# Notebook: a nanobody against an HTH araC/xylS-type domain-containing protein

The target is the HTH araC/xylS-type domain-containing protein from Leptolyngbyaceae.

Target sequence: MQSSLNHIHEALDADLKLADLAAIAGLSPFHLSHQFKQAMGVALYQYVLQQRVERAKQLLQQTNHAIVEIALLCGFNSHSHLSKQFRQATGTTPSAYRAIVQ

Starting nanobody, numbered sequentially along the chain: EVQLVESGGGLVQPGGSLRLSCTASGMIFVSLQMGWYRQAPGNQRELAATIALFGIIKYADSVKGRFTISRDKNTVYLQMNSLKPEDTAVYYCHLIVLTLTLSLRRYWGQGTQVTVSS

Computed backbone of the complex, before any changes:
């Protein structure tokens, strides 16, 4: 239930940004999202979240930035948002991950 | 920071051909559009050709059929055939990227001169 509500919010944000991307690409928002899913195998917004987590891993290894700062630099809404997505992707928290890779 | 490196300009006779290239380097999440704009002396910068995500292409009417844009990863090419004196301009590489924070950023090359004269 909680993940479905979060998905709905993320989808609405993606739809707003999707219109801007679609205009640049010369496509409707529907066609852009369809073509992206076909080409990449995942929805655009899911791909964005995956790449944000990968960037967060790099910053956790390479810097001593606070977790909240890393969240904002990667485009997450909050420390909690990063931590939730990071755990879903990696199985651990940002701080635990940092302890291992540093 | 993204850098664009352009090459391929020069002097050519009417009817001749040139191939421009532009390579984007740096931290790039998603390249939404690449292409060229051109500016002749005394004119505003205008679109010549663009290639967007998934291969959607636009050409200015004045170059359609003579110019061909193509893309290989972060490098975009403009093959210019049947060149005319009115194609004389500075050609600027243009890149639009999506950042991880879902912002759009635009980058311009330094420009490369194309001169078509007899």
């Amino acid at each position: 239930m909680q993940s479905s509500l979060n998905h709905i919010h993320e989808a609405l944000d993606a739809d707003l940004k999707l219109a801007d991307l679609a205009a640049i690409a010369g496509l409707s928002p529907f066609h852009l999202s369809h073509q992206f899913k076909q080409a990449m195998g995942v929805a655009l917004y899911q791909y964005v979240l995956q790449q944000r987590v990968e960037r967060a891993k790099q910053l956790l290894q390479q810097t001593n930035h606070a977790i909240v700062e890393i969240a904002l630099l990667c485009g997450f809404n909050s420390h909690s948002h990063l931590s939730k997505q990071f755990r879903q992707a990696t199985g651990t928290t940002p701080s635990a991950y940092r302890a291992i890779v540093q | 920071e993204v850098q664009l490196v352009e090459s391929g300009g020069g002097l050519v006779q009417p009817g001749g051909s040139l191939r421009l290239s532009c390579t984007a380097s740096g931290m790039i999440f998603v390249s939404l559009q690449m292409g060229w704009y051109r500016q002749a002396p005394g004119n505003q910068r205008e679109l010549a050709a663009t290639i967007a995500l998934f291969g959607i292409i636009k050409y200015a009417d004045s170059v359609k059929g003579r110019f061909t844009i193509s893309r290989d990863k972060n490098t975009v090419y403009l093959q210019m055939n049947s060149l005319k004196p009115e194609d004389t301009a500075v050609y600027y590489c243009h890149l639009i990227v999506l950042t991880l924070t879902l912002s759009l950023r635009r980058y311009w090359g330094q420009g490369t001169q194309v001169t078509v004269s007899s």

Every structure and every outcome below is computed; no binding has been measured.

## Trial 1: asparagine in place of Thr101

The starting design is the first reference. Its Thr101, in CDR3, packs against the target's Gly75, in a loop. The mutation swaps it for asparagine.

Grafting asparagine in place of Thr101 onto the reference is predicted to loosen its grip on the target. The model finds no clear placement for Asn101. Asparagine lacks threonine's methyl group, which may cost some of the contact with Gly75. The reference stands.

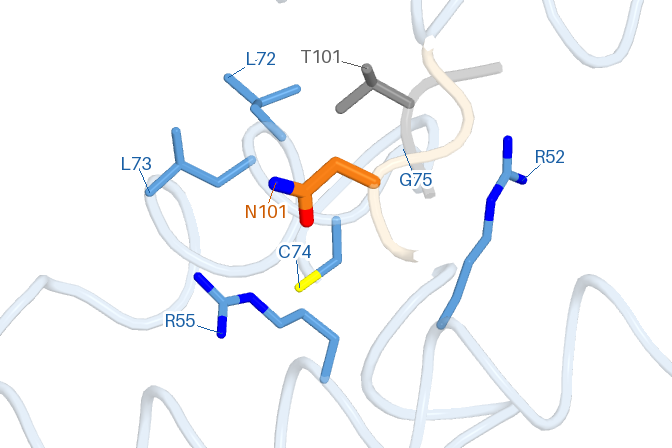
Asparagine in place of Thr101, with the old side chain gray, the new one orange and target residues including Arg52, Leu72 and Gly75 blue. Here and below, any dashes link polar atoms that lie close in one sampled model; the text goes by what most predictions agree on, which may be fewer bonds.

## Trial 2: alanine in place of Phe54

Phe54, in CDR2, lies against the target's Leu27, Leu32, Gln35 and Phe36, a mostly greasy patch. The mutation cuts the ring back to a methyl group.

With alanine in place of Phe54, the binder may well bind the target less avidly, by prediction. Ala54 has no reliable modelled position. The likely reason is lost bulk: alanine is too small to replace the ring's contacts. The reference is unchanged.

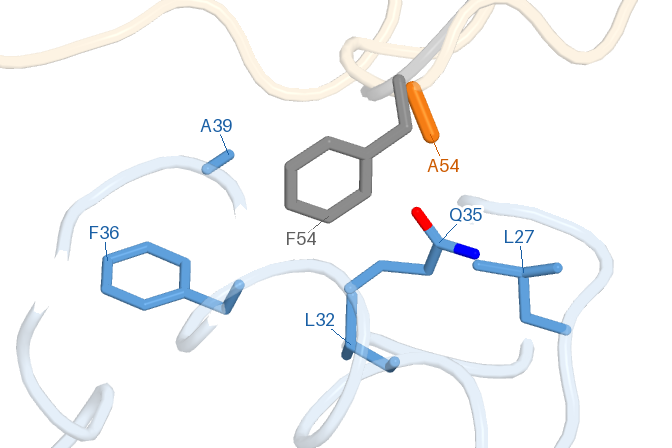
Alanine in place of Phe54, the variant laid onto the earlier design's pose, near target residues Leu27, Leu32, Gln35 and Phe36.

## Trial 3: valine in place of Leu102

Leu102, in CDR3, packs on the target's Lys17 and Val48, and its backbone hydrogen-bonds to Lys17. Valine is also greasy, but one carbon shorter.

Variant with valine in place of Leu102 -> predicted affinity loss. Where Val102 sits is uncertain in the model. The smaller side chain probably covers less of the target. The reference keeps Leu102.

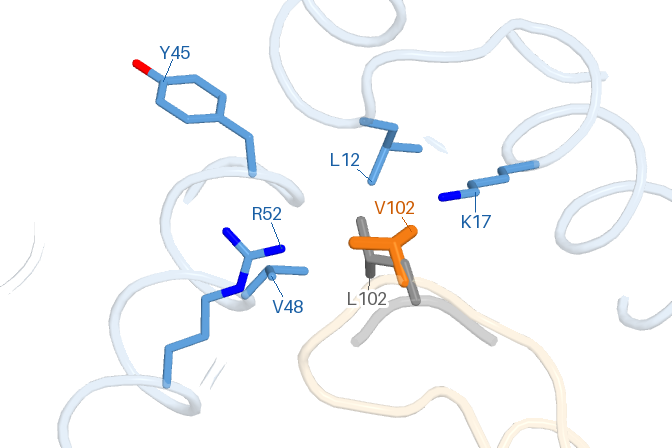
Valine in place of Leu102, near target residues Lys17, Tyr45 and Val48.

## Trial 4: isoleucine in place of Leu98

Leu98, in CDR3, packs on the target's Leu21, a helix residue. Isoleucine has the same atoms, branched closer to the backbone.

Introducing isoleucine in place of Leu98 into the binder sharply decreases its predicted affinity for the target. The model gives Ile98 no dependable placement. Size and greasiness are matched, so side-chain shape is the likeliest cause, though one listed contact hardly accounts for so large a drop. Leu98 stays.

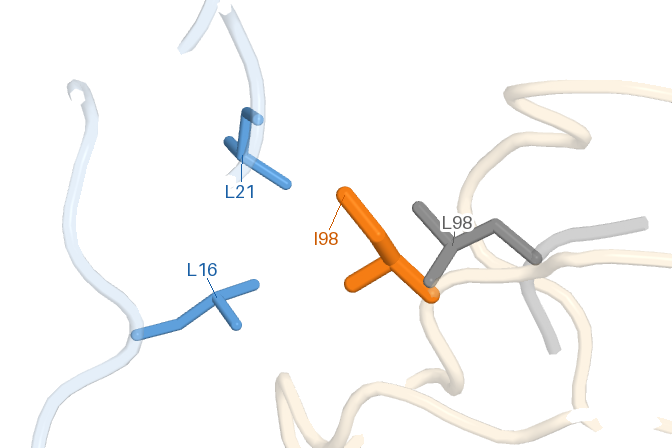
Isoleucine in place of Leu98, near target residues Leu16 and Leu21.

## Trial 5: tyrosine in place of Phe54

Phe54 returns to the bench, still against the target's Leu27, Leu32, Gln35 and Phe36. Tyrosine keeps the aromatic ring and adds a hydroxyl.

The variant with tyrosine in place of Phe54 binds the target much worse, probably, according to the prediction. Tyr54 cannot be placed with confidence. The added polar group may sit poorly among greasy neighbors. The reference keeps Phe54.

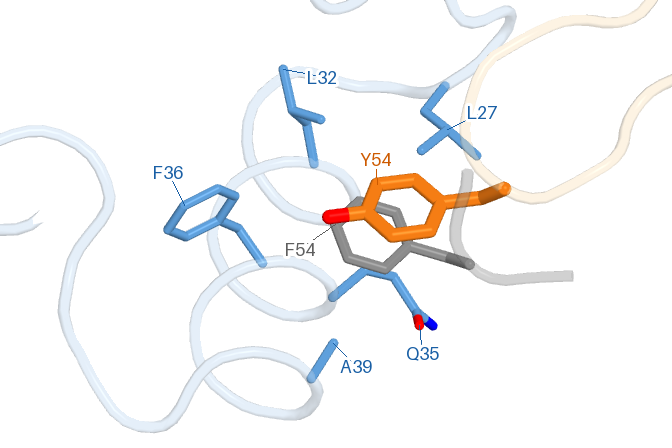
Tyrosine in place of Phe54, near target residues Leu27, Leu32, Gln35 and Phe36.

## Trial 6: valine in place of Ile56, lysine in place of Leu98, phenylalanine in place of Leu100

Ile56, in CDR2, packs on the target's Leu27. In CDR3, Leu98 packs on Leu21, while Leu100 packs on Gln51, Arg52 and Arg55 and its backbone hydrogen-bonds to Arg52. All three change together.

Grafting this trio onto the reference is predicted to loosen its grip on the target severely. None of the new side chains has a trustworthy position. Lysine's charge seems a poor match for Leu21, but the trial cannot divide the blame. The reference stands.

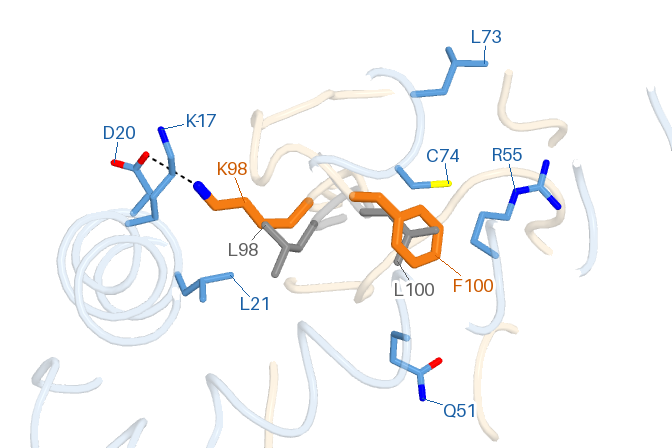
Phenylalanine in place of Leu100 and lysine in place of Leu98, near target residues Leu21, Gln51, Arg55 and Cys74.

## Trial 7: phenylalanine in place of Leu32

The binder's Leu32, in CDR1, packs on the target's Leu21 and Ile24. The mutation exchanges a branched chain for a larger aromatic ring.

With phenylalanine in place of Leu32, the binder may well bind the target more avidly, by prediction. Phe32 keeps both contacts and adds the target's Ala25 and Leu32. Nearby, Leu98 trades Leu21 for Leu44, and Ala52 loses Ala25. The ring's extra greasy surface plausibly explains the gain. Phe32 enters the reference.

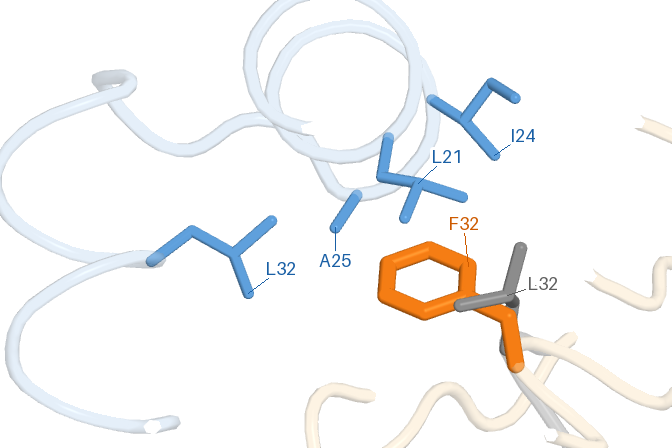
Phenylalanine in place of Leu32, near target residues Leu21, Ile24, Ala25 and Leu32.

## Trial 8: leucine in place of Phe29, threonine in place of Ile56, tryptophan in place of Leu102

Phe29, in CDR1, packs on the target's Tyr47, Val48 and Gln51. Ile56 packs on Leu27, and Leu102 now touches Asp13, Ala14 and Val48. All three change together.

Variant with these three mutations -> predicted affinity gain. The binder shifts on the target. Leu29 keeps all its old contacts, while Thr56 makes only light ones. Trp102 packs on Leu16, Leu21, Leu44, Tyr45 and Val48, and its side chain hydrogen-bonds to Leu16's backbone. Its large surface may help most, but this trial does not isolate it. All three mutations join the reference.

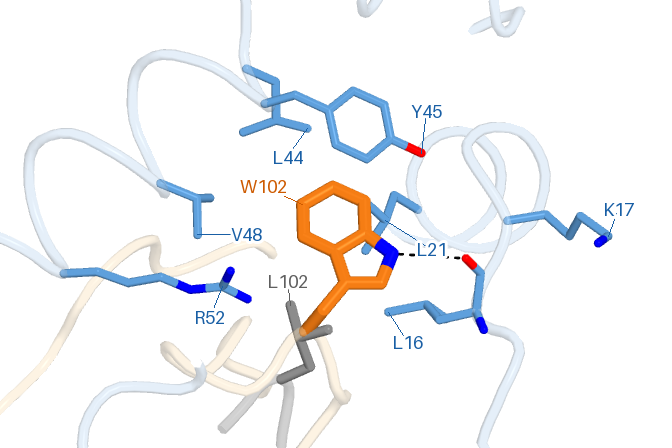
Tryptophan in place of Leu102, near target residues Leu16, Leu21, Leu44, Tyr45 and Val48.

## Trial 9: leucine in place of Gln33, aspartate in place of Leu100, methionine in place of Trp102

In CDR1, the side chain of Gln33 hydrogen-bonds to the backbone of the target's Ile24. Leu100 packs on Gln51, Arg52, Arg55 and Cys74, and Trp102 holds the broad contacts described above.

Introducing the three mutations into the binder sharply decreases its predicted affinity for the target. No new side chain settles clearly. Leucine cannot make Gln33's side-chain hydrogen bond, which may contribute; the individual shares remain unknown. The reference is unchanged.

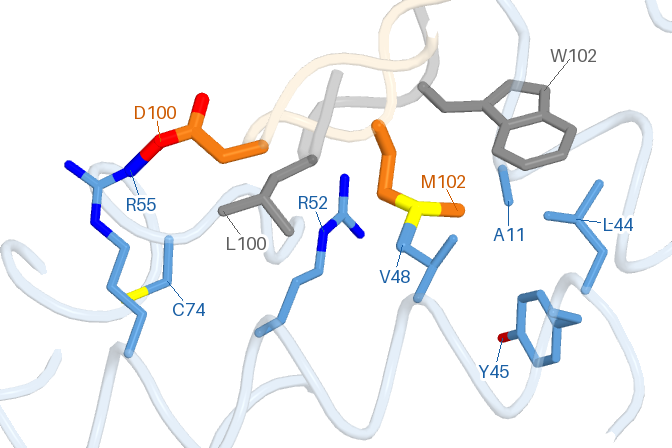
Methionine in place of Trp102 and aspartate in place of Leu100, near target residues Leu44, Tyr45, Arg52 and Arg55.

## Trial 10: valine in place of Ile96, methionine in place of Leu104, threonine in place of Arg106

All three positions are in CDR3. Ile96 packs on the target's Ile24, Leu104 on Leu16, Leu21 and Ile24, and Arg106 only grazes His9.

The variant with all three mutations binds the target much worse, probably, by prediction. Val96 hardly reaches Ile24, Met104 loses Leu16, and Thr106 has no lasting contact. Gln33 also loses its hydrogen bond to Ile24. Valine's smaller size may explain the weakened contact at 96, but not the whole drop. The reference stands.

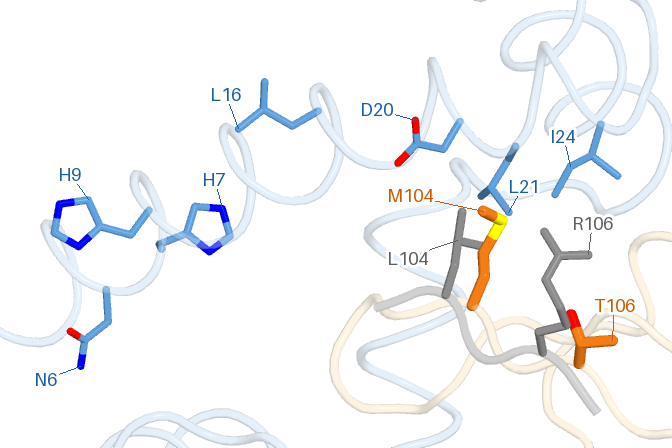
Methionine in place of Leu104 and threonine in place of Arg106, near target residues His9, Leu16, Leu21 and Ile24.

## Trial 11: phenylalanine in place of Leu104

Leu104 is now changed alone, from its place against the target's Leu16, Leu21 and Ile24.

Grafting phenylalanine in place of Leu104 onto the reference is predicted to loosen its grip on the target severely. Phe104 packs on Leu16, Leu18 and Leu21, but the binder shifts, and Trp102 loses its hydrogen bond to Leu16. The bulkier ring probably fits less well here than leucine. Leu104 stays.

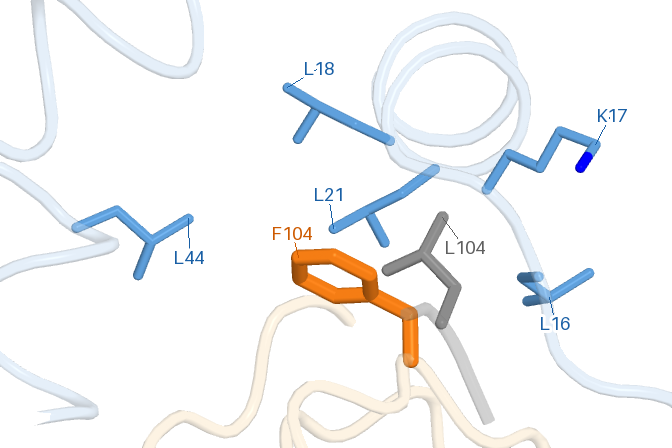
Phenylalanine in place of Leu104, the old binder laid onto the new pose, near target residues Leu16, Leu18 and Leu21.

## Trial 12: arginine in place of Thr101

In the current reference, Thr101 makes only slight contact with the target's Arg52 and Gly75. The mutation brings a long, positively charged side chain.

With arginine in place of Thr101, the binder may well bind the target more avidly, by prediction. Arg101's side chain hydrogen-bonds to the backbone of the target's Leu72. That new polar contact is the likely source of the gain. Arg101 enters the reference.

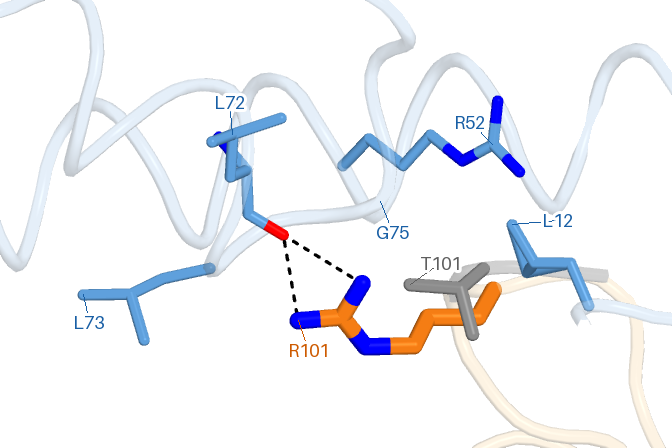
Arginine in place of Thr101, near target residues Arg52, Leu72, Leu73 and Gly75.

## Trial 13: leucine in place of Trp102

Trp102 packs on the target's Leu16, Leu21, Leu44, Tyr45 and Val48 and hydrogen-bonds to Leu16's backbone. The mutation restores the starting residue at this position alone.

Variant with leucine in place of Trp102 -> predicted affinity loss, a large one. Leu102 packs only on Val48, and Leu98 loses Leu44. Leucine's smaller surface, with no side-chain hydrogen bond, fits the result. Trp102 stays.

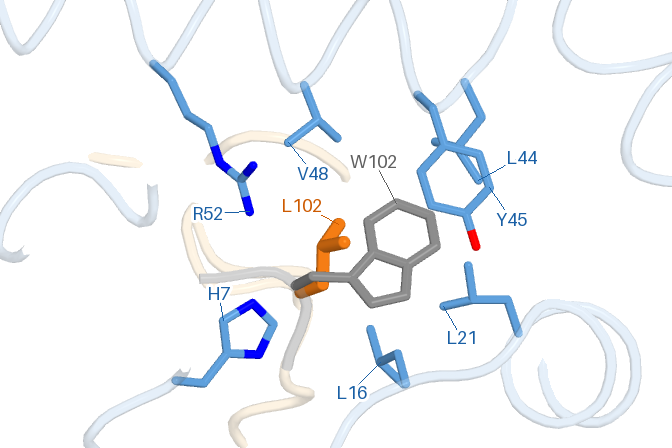
Leucine in place of Trp102, near target residues Leu16, Leu21, Leu44, Tyr45 and Val48.

## Trial 14: isoleucine in place of Thr56, threonine in place of Arg101, aspartate in place of Trp102

Thr56's side chain now hydrogen-bonds to the backbone of the target's Ala25, and it packs on Gly26. Arg101 holds Leu72's backbone, and Trp102 keeps its wide contact.

Introducing the three mutations into the binder sharply decreases its predicted affinity for the target. None of the replacements has a firm modelled position. A small, charged aspartate is a poor substitute for tryptophan among greasy residues, though the other two changes may also contribute. The reference stands.

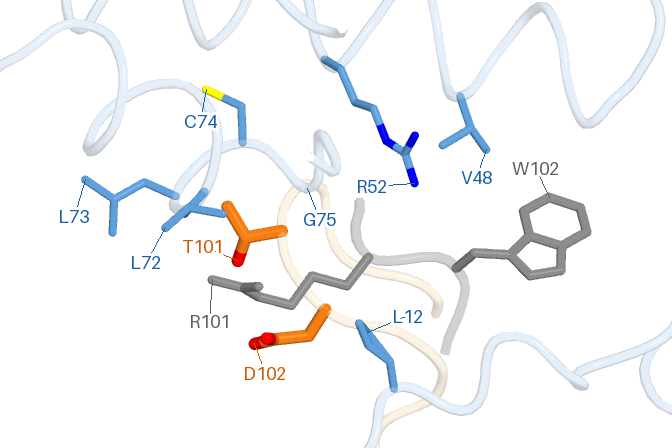
Aspartate in place of Trp102 and threonine in place of Arg101, the variant laid onto the earlier design's pose, near target residues Val48, Arg52, Leu72 and Gly75.

## Trial 15: serine in place of Val30

Val30, in CDR1, packs on the target's Phe36 and Tyr47, both in helices. Serine is smaller and polar.

The variant with serine in place of Val30 binds the target much worse, probably, by prediction. Ser30 keeps no steady contact, and Phe54, Thr56 and Leu98 each lose one. The loss of greasy surface beside two aromatic residues is the likely reason. Val30 stays.

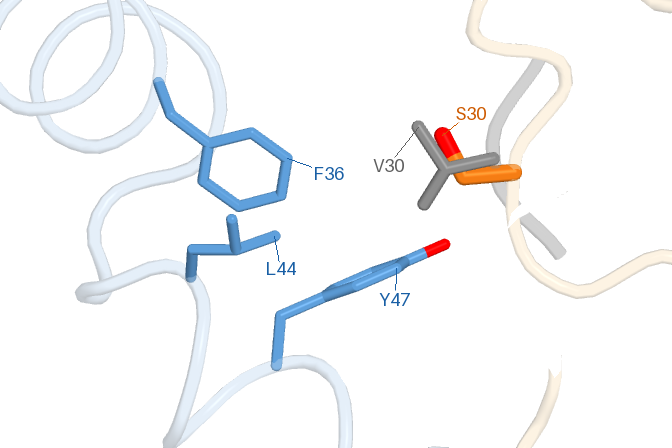
Serine in place of Val30, near target residues Phe36, Leu44 and Tyr47.

## Trial 16: arginine in place of Phe32

Phe32 packs on the target's Leu21, Ala25 and Leu32. The mutation puts a positive charge there.

Grafting arginine in place of Phe32 onto the reference is predicted to loosen its grip on the target severely. Arg32 has no well-defined place in the model. A charged group probably suits this greasy surface badly. Phe32 stays.

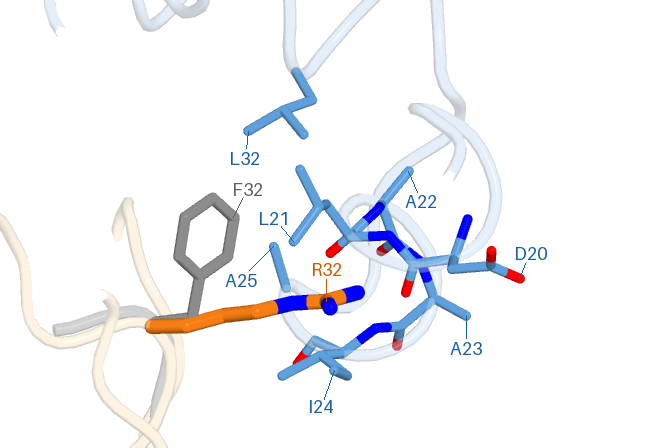
Arginine in place of Phe32, the variant laid onto the earlier design's pose, near target residues Leu21, Ala25 and Leu32.

## Trial 17: glutamine in place of Trp102

Trp102 again starts with its five packing partners and its hydrogen bond to the target's Leu16. Glutamine can still hydrogen-bond but is smaller and not aromatic.

With glutamine in place of Trp102, the binder may well bind the target far less avidly, by prediction. The binder shifts, and Gln102 holds no steady contact. Polarity alone apparently cannot replace the broad ring system. Trp102 stays.

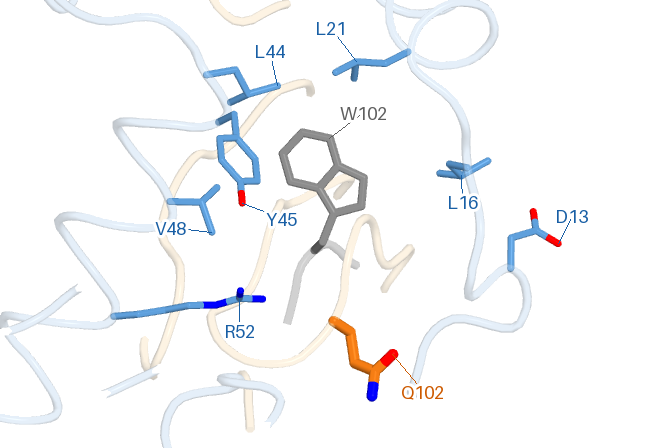
Glutamine in place of Trp102, near target residues Leu16, Leu21, Leu44, Tyr45 and Val48.

## Trial 18: glutamine in place of Leu53

Leu53, in CDR2, only brushes the target's Leu32 and Phe36. The mutation makes it polar.

Variant with glutamine in place of Leu53 -> predicted affinity loss, again large. Gln53 is not placed reliably. A polar group near two greasy residues may be unwelcome, but such light contact does not explain the size of the drop. The reference stands.

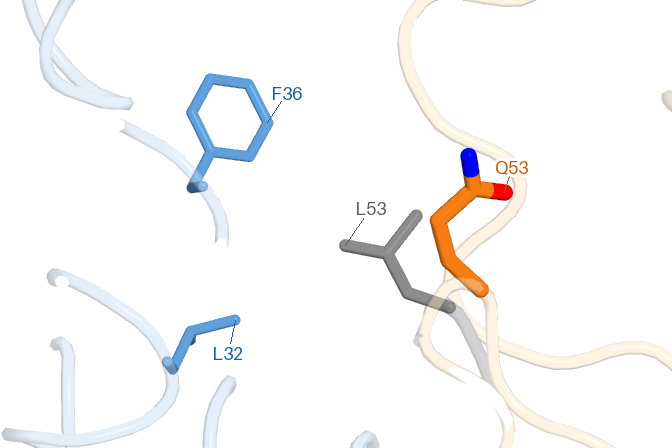
Glutamine in place of Leu53, the variant laid onto the earlier design's pose, near target residues Leu32 and Phe36.

## Final design

The best design carries Leu29, Phe32, Thr56, Arg101 and Trp102. It is predicted to bind far better than the start, with moderate confidence in its modelled interface.

Final nanobody sequence: EVQLVESGGGLVQPGGSLRLSCTASGMILVSFQMGWYRQAPGNQRELAATIALFGTIKYADSVKGRFTISRDKNTVYLQMNSLKPEDTAVYYCHLIVLTLRWSLRRYWGQGTQVTVSS

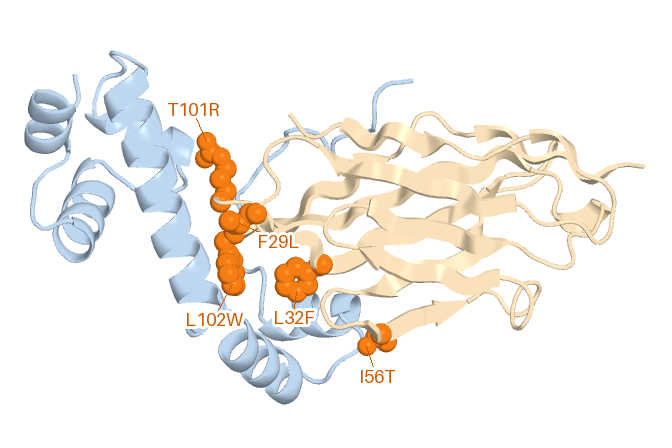
The whole final complex, with the target pale blue, the binder pale orange and the side chains that differ from the start shown as orange spheres.

## What this target wants from a binder

The predictions favor a greasy, closely fitted surface with a few well-placed hydrogen bonds. Position 102 favors tryptophan: leucine and glutamine each lose heavily when tested alone against it. Position 32 favors phenylalanine over leucine, and arginine fares badly. Position 54 favors phenylalanine itself, since both alanine and tyrosine lose.

Leucine is favored at 98 and 104, where isoleucine and phenylalanine, respectively, are costly. Val30 and Leu53 are best kept greasy, as far as one polar swap at each can show. At 101, arginine's hydrogen bond to Leu72 is favored over threonine, while asparagine falls below threonine.

Other positions are less certain because their changes came in groups. Leu29 and Thr56 arrived with Trp102, so their own value is unproven. Keeping Gln33, Ile96 and Leu100 is prudent, but no trial isolates them. Overall, the predictions advise against charge or lost bulk in the greasy center, and against assuming that a similar residue will fit.